Designing a nanobody against an archaeal DUF86 protein

The site on this target mixes charged side chains, nonpolar patches and backbone groups across a loop and its neighbouring helices. A binder must cover the oily parts while compensating any polar group it takes away from water. The target is a DUF86 domain-containing protein from Archaea, possibly one domain of it, and the binder is a nanobody with loops CDR1, CDR2 and CDR3. Every structure and binding verdict here comes from computation, not experiment.

Target sequence: MSERSISMYLADMLEAVDRICDYTSEMKYSSFSENDMVVDAVLRNLEVLGEAARYVPSETRNKYAEIPWTSLVGLRNIVIHHYHGVDLENIWQIARKDLPPLRKILKAALAEQE

Starting nanobody: QVQLQESGGGLVQAGGSLRLSCAASGINISFISVAWYRQTPGKQRERIAIIRLDGSIEYVDSVKGRFTISRDDAKNTMYLQMNSLIPEDTAVYYCNLYTDLLNQLLNFWGRGTQVTVSS

Backbone model:
């Protein structure tokens, strides 16, 4: 895996996180849960995030243990297999609680690779 | 893979000072809670100092004013400055990294370094 390919996957992860954070930053949960378009956009970007993470090789994952690789790949599986039954409160917590710290982590990792 | 290596322990006379270091590789300590623990034989490991993710710092009462936790993000290393040491500070000291992000628990321990304070 070339350094350029690793940077591409990290950048894809960061872009997906940025989009989710942006889509939800001006909302309350009640607004989120009633907005099918935003819910679909968030779920799509969680799938993109997990897919990009899935392609990052173990050598790189071992360099960035602060990135929760297993959980990110697991998110993709949840979205793909349980799309219509996903717990929107949990998705909301991911978007508002977990992704902002991950955004900072990904920015630092990508900057190191560039 | 995460590796933590403590250094700076040893034998010191009461009233003296030591500086413990914990160098990390395979993880960026800027994004995780960093802590020092200590353990004396027959007792449970005790957290004595922590820098949390939000930057807040806490100490147990027995070390407040004498010990200072810090980190150098550029060196990926955390420190424990130990002043005015007393024999009761004799213990094995461990560095610890902890976070729970996206329900993925990260909890890493160093191998420990012995600190012995003689009277």
């Amino acid at each position: 895996m070339s350094e350029r390919s690793i940077s591409m996957y990290l950048a894809d992860m960061l872009e997906a996180v940025d989009r989710i954070c942006d889509y939800t930053s001006e909302m309350k949960y009640s607004s989120f849960s009633e907005n099918d378009m935003v819910v679909d956009a968030v779920l799509r970007n969680l799938e993109v995030l997990g897919e990009a993470a899935r392609y990052v090789p173990s050598e790189t994952r071992n360099k960035y243990a602060e990135i929760p690789w297993t959980s990110l790949v697991g998110l993709r599986n949840i979205v793909i297999h349980h799309y219509h039954g996903v717990d929107l409160e949990n998705i909301w917590q991911i978007a508002r609680k977990d992704l902002p710290p991950l955004r900072k982590i990904l920015k630092a990792a990508l900057a190191e690779q560039e | 893979q995460v590796q933590l290596q403590e250094s700076g322990g040893g034998l010191v006379q009461a009233g003296g000072s030591l500086r413990l270091s914990c160098a990390a590789s395979g993880i960026n300590i800027s994004f995780i809670s960093v802590a020092w623990y200590r353990q004396t034989p027959g007792k449970q490991r005790e957290r004595i100092a922590i820098i949390r993710l939000d930057g807040s710092i806490e100490y147990v009462d027995s070390v407040k004013g004498r010990f200072t936790i810090s980190r150098d993000d550029a060196k990926n290393t955390m420190y424990l400055q130990m002043n005015s040491l007393i024999p009761e500070d004799t213990a094995v000291y461990y560095c610890n990294l902890y976070t729970d992000l996206l329900n993925q628990l990260l909890n890493f321990w160093g191998r420990g370094t012995q600190v012995t304070v003689s009277s």

Residues are numbered sequentially along each chain, without an antibody scheme. Each round makes one mutation in the running best, which is initially the starting nanobody.

Round 1. What happens on changing phenylalanine 31 to tyrosine? This CDR1 residue rests against Lys104, Ile105 and Ala108 on a target helix.

Prediction: The variant underperforms badly in silico, and the model cannot place it reliably. The added hydroxyl may lack room or a polar partner on this patch.

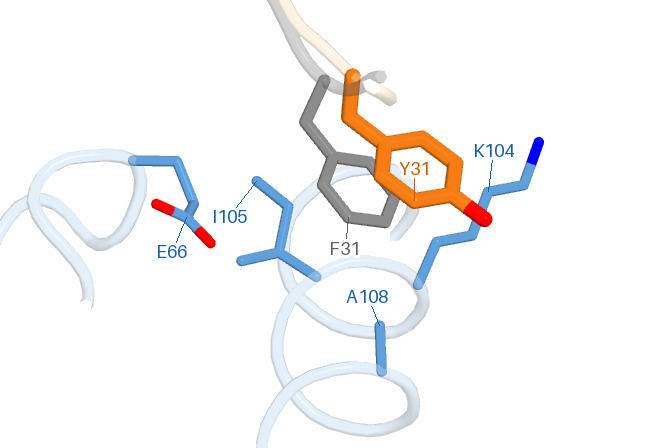
Phenylalanine 31 to tyrosine, with the old side chain gray, the new one orange and the target's Glu66, Lys104, Ile105 and Ala108 blue. Here and below, any dashes link polar atoms that lie close in one sampled model; a bond that most other predictions lack is treated as absent in the text.

Round 2. How does leucine 106 to lysine fare? The leucine, in CDR3, lies against the target's Glu66.

Prediction: Predicted affinity rises, and this becomes the running best. Lysine hydrogen-bonds to the backbone of the target's Ala65 and Ile67. The binder's Leu101 also gains contact with the target's Pro101 and Leu102, and the backbone of the binder's Leu102 bonds to the target's Asp98. No salt bridge to Glu66 appears, so the gain probably comes from the amine finding backbone carbonyls and CDR3 settling more closely.

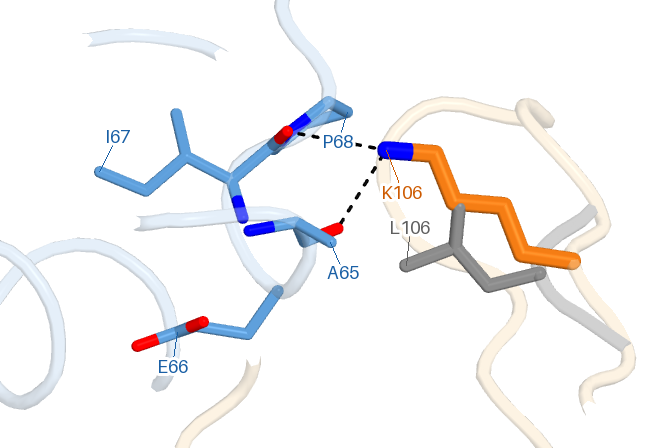
Leucine 106 to lysine, with the target's Ala65, Glu66, Ile67 and Pro68.

Round 3. What follows from asparagine 28 to lysine? This CDR1 residue hydrogen-bonds through its backbone to the target's Glu66.

Prediction: Predicted affinity is essentially unchanged, and the running best keeps asparagine. Lysine retains the backbone bond, leans on Glu66 and forms a salt bridge with the target's Glu112. Such a pairing may barely repay the cost of shedding water and restraining a flexible side chain.

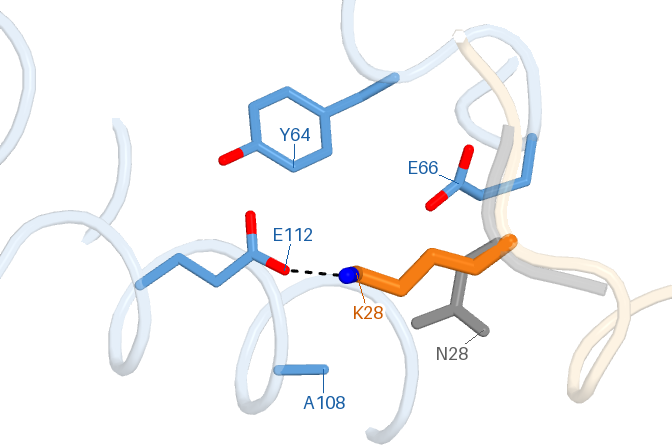
Asparagine 28 to lysine, with the target's Tyr64, Glu66, Ala108 and Glu112.

Round 4. What does phenylalanine 108 to leucine do? This CDR3 ring only grazes the target's Ala65.

Prediction: The variant is far less likely to bind, by the model, and has no dependable pose. So faint a contact does not explain the loss. Perhaps the ring supports the shape of CDR3.

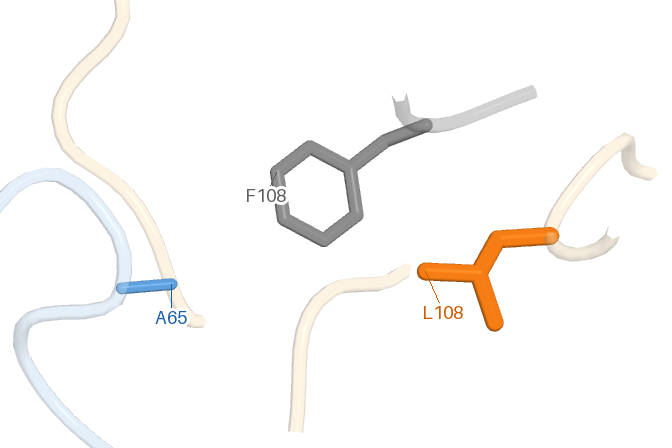
Phenylalanine 108 to leucine, with the target's Ala65.

Round 5. How does phenylalanine 31 to leucine compare? The CDR1 ring covers the target's Lys104, Ile105 and Ala108.

Prediction: This is a poorer predicted binder, so phenylalanine stays. Leucine reaches Lys104 and Ile105 but misses Ala108. The binder's Leu53 picks up the target's Pro101, while the backbone hydrogen bonds from the binder's Gln1, Gly26 and Asn28 to the target's Asn62, Ala65 and Glu66 disappear. The smaller side chain may let the nanobody shift away from the target loop.

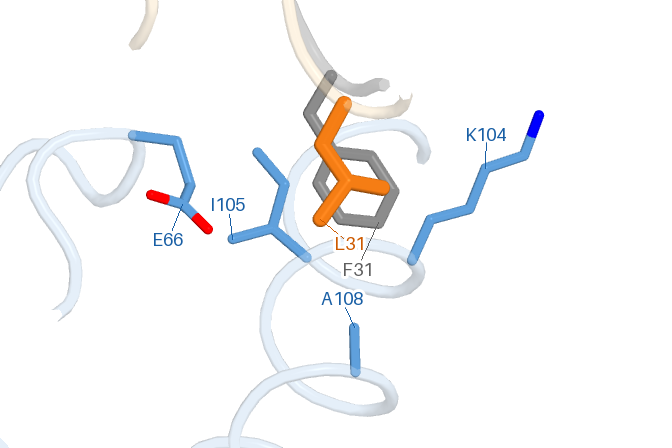
Phenylalanine 31 to leucine, with the target's Glu66, Lys104, Ile105 and Ala108.

Round 6. What comes of glutamine 104 to isoleucine? In CDR3, the glutamine contacts the target's Pro68 and Thr70, and hydrogen-bonds to the Thr70 side chain and the backbone of Thr70 and Ser71.

Prediction: Predicted affinity falls steeply, and no reliable complex emerges. Isoleucine's side chain cannot hydrogen-bond, so it probably leaves these polar groups at the start of a target helix without a partner.

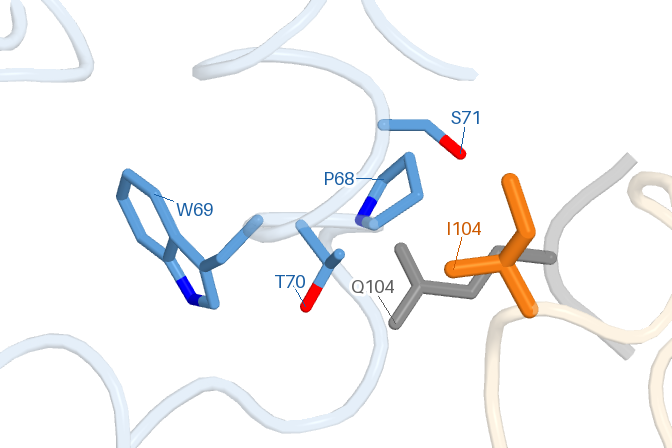
Glutamine 104 to isoleucine, with the target's Pro68, Trp69, Thr70 and Ser71.

Round 7. What is the effect of leucine 102 to histidine? This CDR3 leucine nestles among the target's Pro68, Ser71, Leu72, Ile94 and Asp98, and its backbone bonds to Ser71 and Asp98.

Prediction: The mutation yields a much poorer predicted binder with an uncertain placement. A flat, polar ring probably suits this largely nonpolar hollow less well than a branched hydrocarbon does.

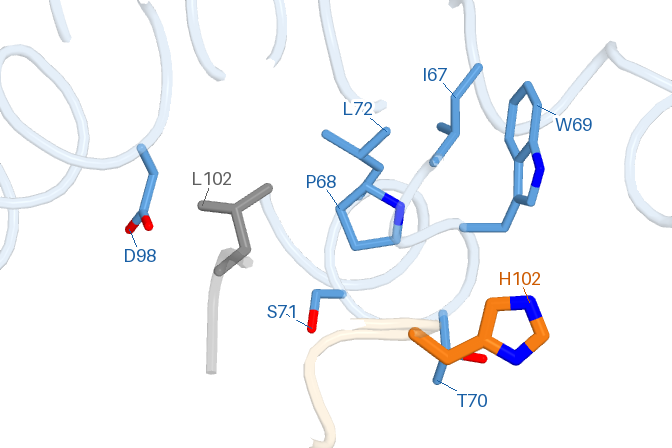
Leucine 102 to histidine, with the target's Pro68, Ser71, Leu72 and Asp98.

Round 8. Where does leucine 101 to arginine lead? This CDR3 residue touches the target's Pro68, Asp98, Pro101 and Leu102.

Prediction: By the model, binding becomes far less likely, and the pose is unresolved. Although Asp98 offers an opposite charge, the surroundings are mostly nonpolar and seem ill suited to a long, charged side chain.

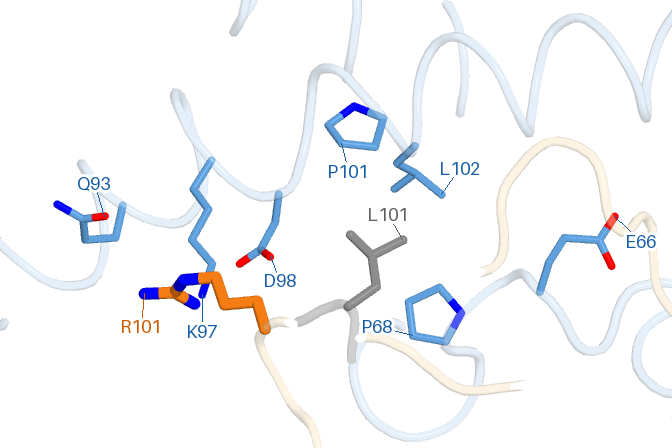
Leucine 101 to arginine, with the target's Glu66, Pro68, Asp98, Pro101 and Leu102.

Round 9. How does leucine 102 to tyrosine turn out? The CDR3 leucine occupies the hollow formed by the target's Pro68, Ser71, Leu72, Ile94 and Asp98.

Prediction: It underperforms by a wide margin in silico, without a trustworthy pose. Tyrosine is probably too large for the space, and its bulk could disturb the neighbouring backbone bonds.

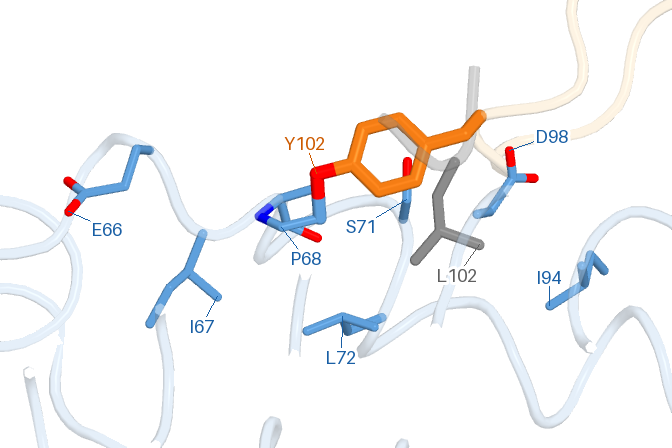
Leucine 102 to tyrosine, with the target's Pro68, Ser71, Leu72, Ile94 and Asp98.

Round 10. And leucine 102 to glutamate? The leucine again starts in that hollow, between the target's Leu72, Ile94 and Asp98.

Prediction: Predicted affinity falls sharply, and the model settles on no complex. Burying a carboxylate among hydrocarbons, close to acidic Asp98, is likely costly. Together, the variants here suggest that both shape and nonpolar character matter.

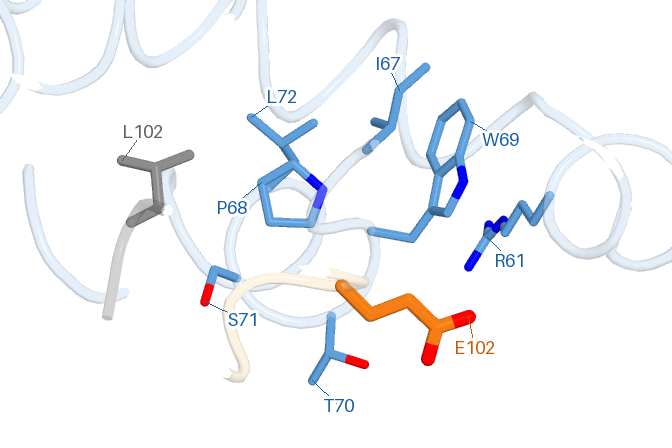
Leucine 102 to glutamate, with the target's Ile67, Pro68, Ser71 and Leu72.

Round 11. What results from glycine 26 to glutamate? This CDR1 glycine shares a backbone-to-backbone hydrogen bond with the target's Ala65.

Prediction: The variant performs about equally in silico and is not carried forward. The Ala65 bond survives, though the one between the binder's Gln1 and the target's Asn62 is lost. The position appears to work through its backbone, with room for a side chain.

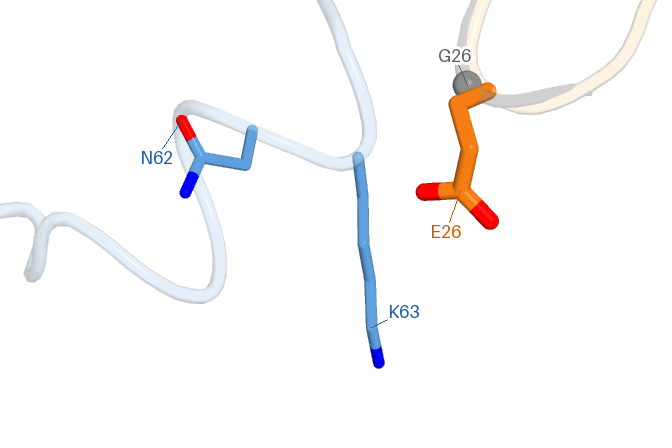
Glycine 26 to glutamate, with the target's Asn62 and Lys63.

Round 12. What about asparagine 28 to proline? The backbone of this CDR1 asparagine bonds to the target's Glu66.

Prediction: The variant is less likely to bind, by the model. Proline touches Glu66 but loses the hydrogen bond. The binder's Gln1 and Gly26 also lose their backbone bonds and its Leu101 leaves the target's Asp98, while its Leu53 meets the target's Pro101. Proline has no backbone NH to donate, which plausibly loosens this whole edge.

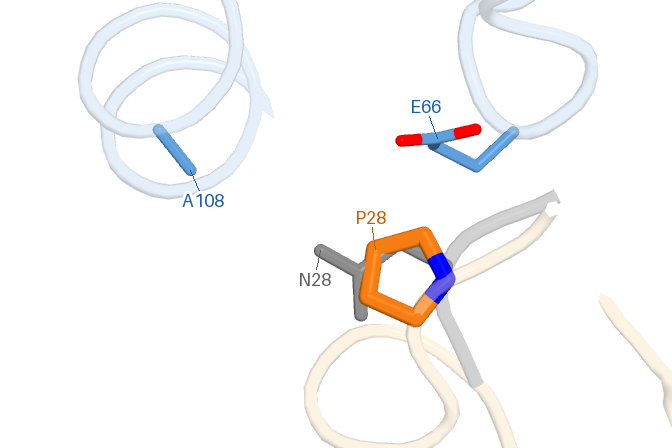
Asparagine 28 to proline, with the target's Glu66 and Ala108.

Round 13. How does asparagine 28 to glutamate do? The asparagine's contact is again its backbone bond to the target's Glu66.

Prediction: A far poorer predicted binder results, with no convincing pose. Glutamate keeps the backbone NH, so repulsion from the target's Glu66 and Glu112 is the likelier cause. That fits the tolerance for lysine here.

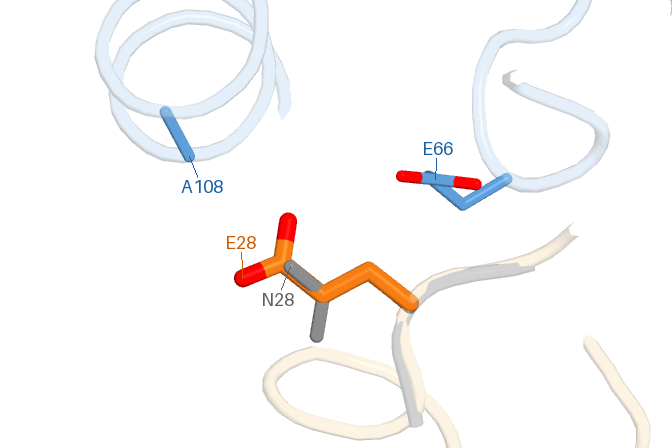
Asparagine 28 to glutamate, with the target's Glu66 and Ala108.

Round 14. What happens with leucine 101 to lysine? The CDR3 leucine lies against the target's Pro68, Asp98, Pro101 and Leu102.

Prediction: The variant heavily underperforms in silico and cannot be placed with confidence. Lysine is slimmer than arginine, but it probably has the same difficulty bringing a charge onto a mostly oily surface.

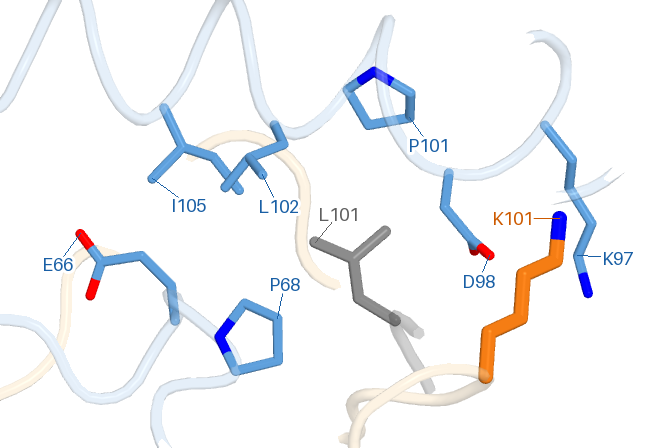
Leucine 101 to lysine, with the target's Pro68, Lys97, Asp98, Pro101 and Leu102.

Round 15. What does leucine 101 to glutamine bring? The leucine covers that same patch, from the target's Pro68 to its Pro101.

Prediction: Predicted affinity falls a long way, leaving the pose in doubt. Glutamine is neutral, so charge alone cannot account for the losses here. Its polar amide seems a poor substitute for leucine's branched, nonpolar tip.

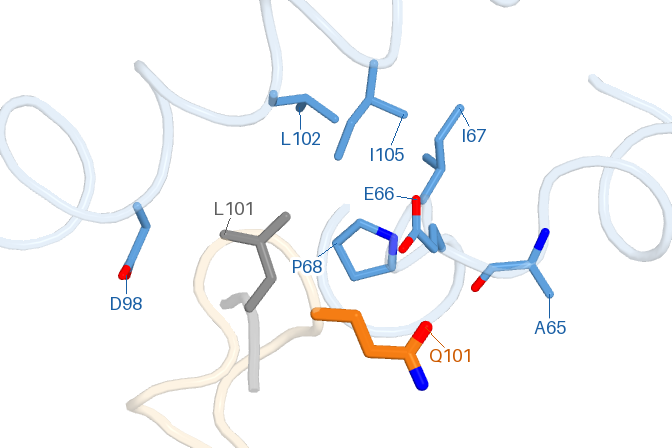
Leucine 101 to glutamine, with the target's Pro68, Asp98, Leu102 and Ile105.

Round 16. How does phenylalanine 31 to glutamate compare? The CDR1 ring sits on the target's Lys104, Ile105 and Ala108.

Prediction: The model finds this variant much less likely to bind and gives no firm placement. Any attraction to Lys104 apparently cannot replace nonpolar packing. With tyrosine and leucine also worse, the patch seems to favor a plain aromatic ring.

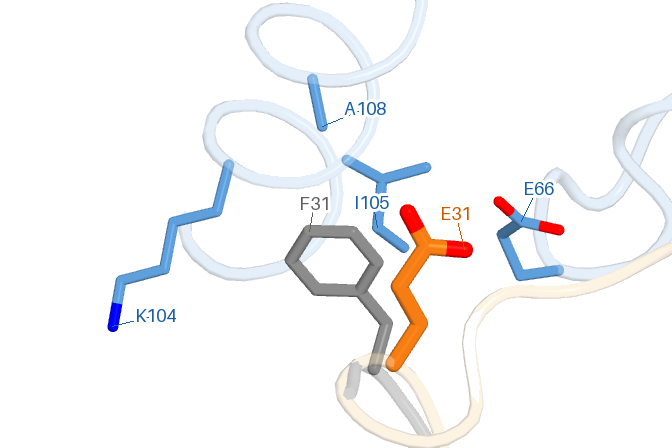
Phenylalanine 31 to glutamate, with the target's Glu66, Lys104, Ile105 and Ala108.

Round 17. What follows from leucine 53 to methionine? In the running best, this CDR2 leucine makes no consistent contact with the target.

Prediction: The variant outperforms the running best in silico and takes its place. Methionine rests on the target's Pro101. Leucine reached that residue only in poorer variants that had lost bonds along the target loop, so the longer, flexible side chain may span the gap without shifting the nanobody.

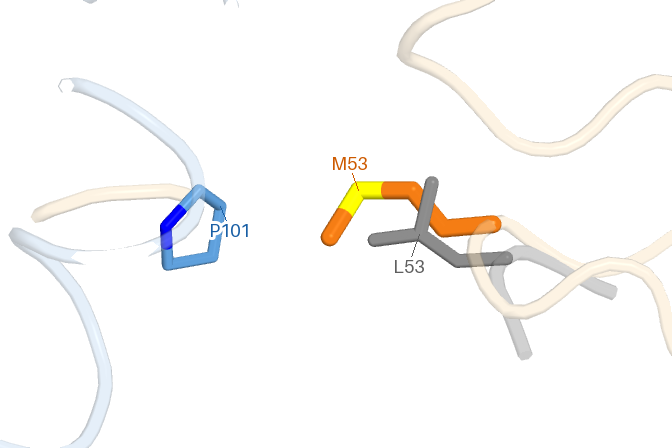
Leucine 53 to methionine, with the target's Pro101.

Round 18. What is the effect of leucine 101 to phenylalanine? With Met53 now in the binder, this CDR3 leucine contacts the target's Pro68 and Pro101.

Prediction: Predicted affinity falls greatly, and no credible pose remains. Phenylalanine is nonpolar, so oiliness alone is evidently not enough. The space probably calls for leucine's size and shape as well.

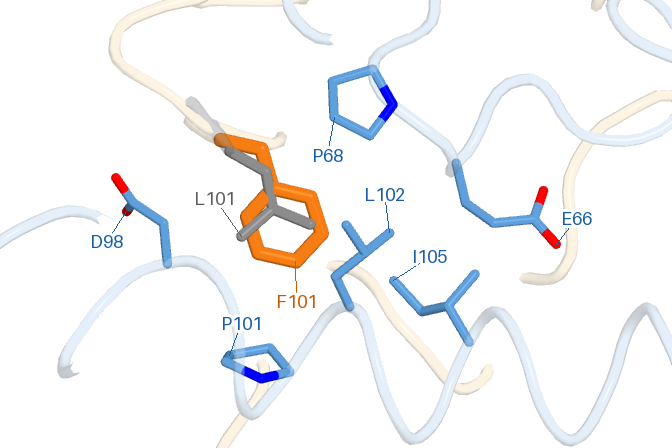
Leucine 101 to phenylalanine, with the target's Pro68, Asp98, Pro101, Leu102 and Ile105.

The overall best is the design from round 17, which carries leucine 106 to lysine and leucine 53 to methionine. It is a far better predicted binder than the starting nanobody, and its interface is modelled with confidence.

Final nanobody: QVQLQESGGGLVQAGGSLRLSCAASGINISFISVAWYRQTPGKQRERIAIIRMDGSIEYVDSVKGRFTISRDDAKNTMYLQMNSLIPEDTAVYYCNLYTDLLNQLKNFWGRGTQVTVSS

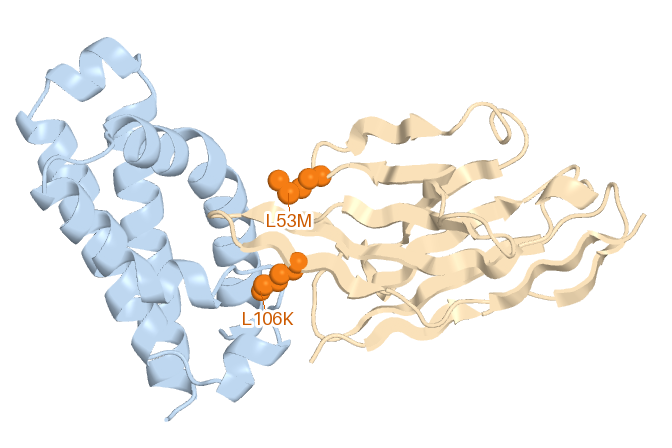
The whole final complex, with the target pale blue, the binder pale orange and the side chains that differ from the start as orange spheres.

For this target, the predictions favor closely fitted nonpolar side chains alongside hydrogen bonds to the target's backbone. In the binder, Leu101 fits between the target's Pro68 and Pro101, and Leu102 fills the hollow by the target's Leu72 and Ile94. The binder's Phe31 covers the target helix at Ile105, and its Met53 extends the packing to Pro101. The polar anchors are the binder's Gln104, which bonds to the target's backbone from Trp69 to Ser71, and its Lys106, which bonds to the backbone of Ala65 and Ile67.

The predictions also favor keeping the binder's Phe108, despite its faint contact, and a backbone NH at its position 28. Glutamate at binder position 26 and lysine at 28 are tolerated without gain. The computed results argue against polar, charged or aromatic replacements for the binder's Leu101 and Leu102, a smaller or more polar residue at 31, a purely nonpolar one at 104, and proline or a negative charge at 28.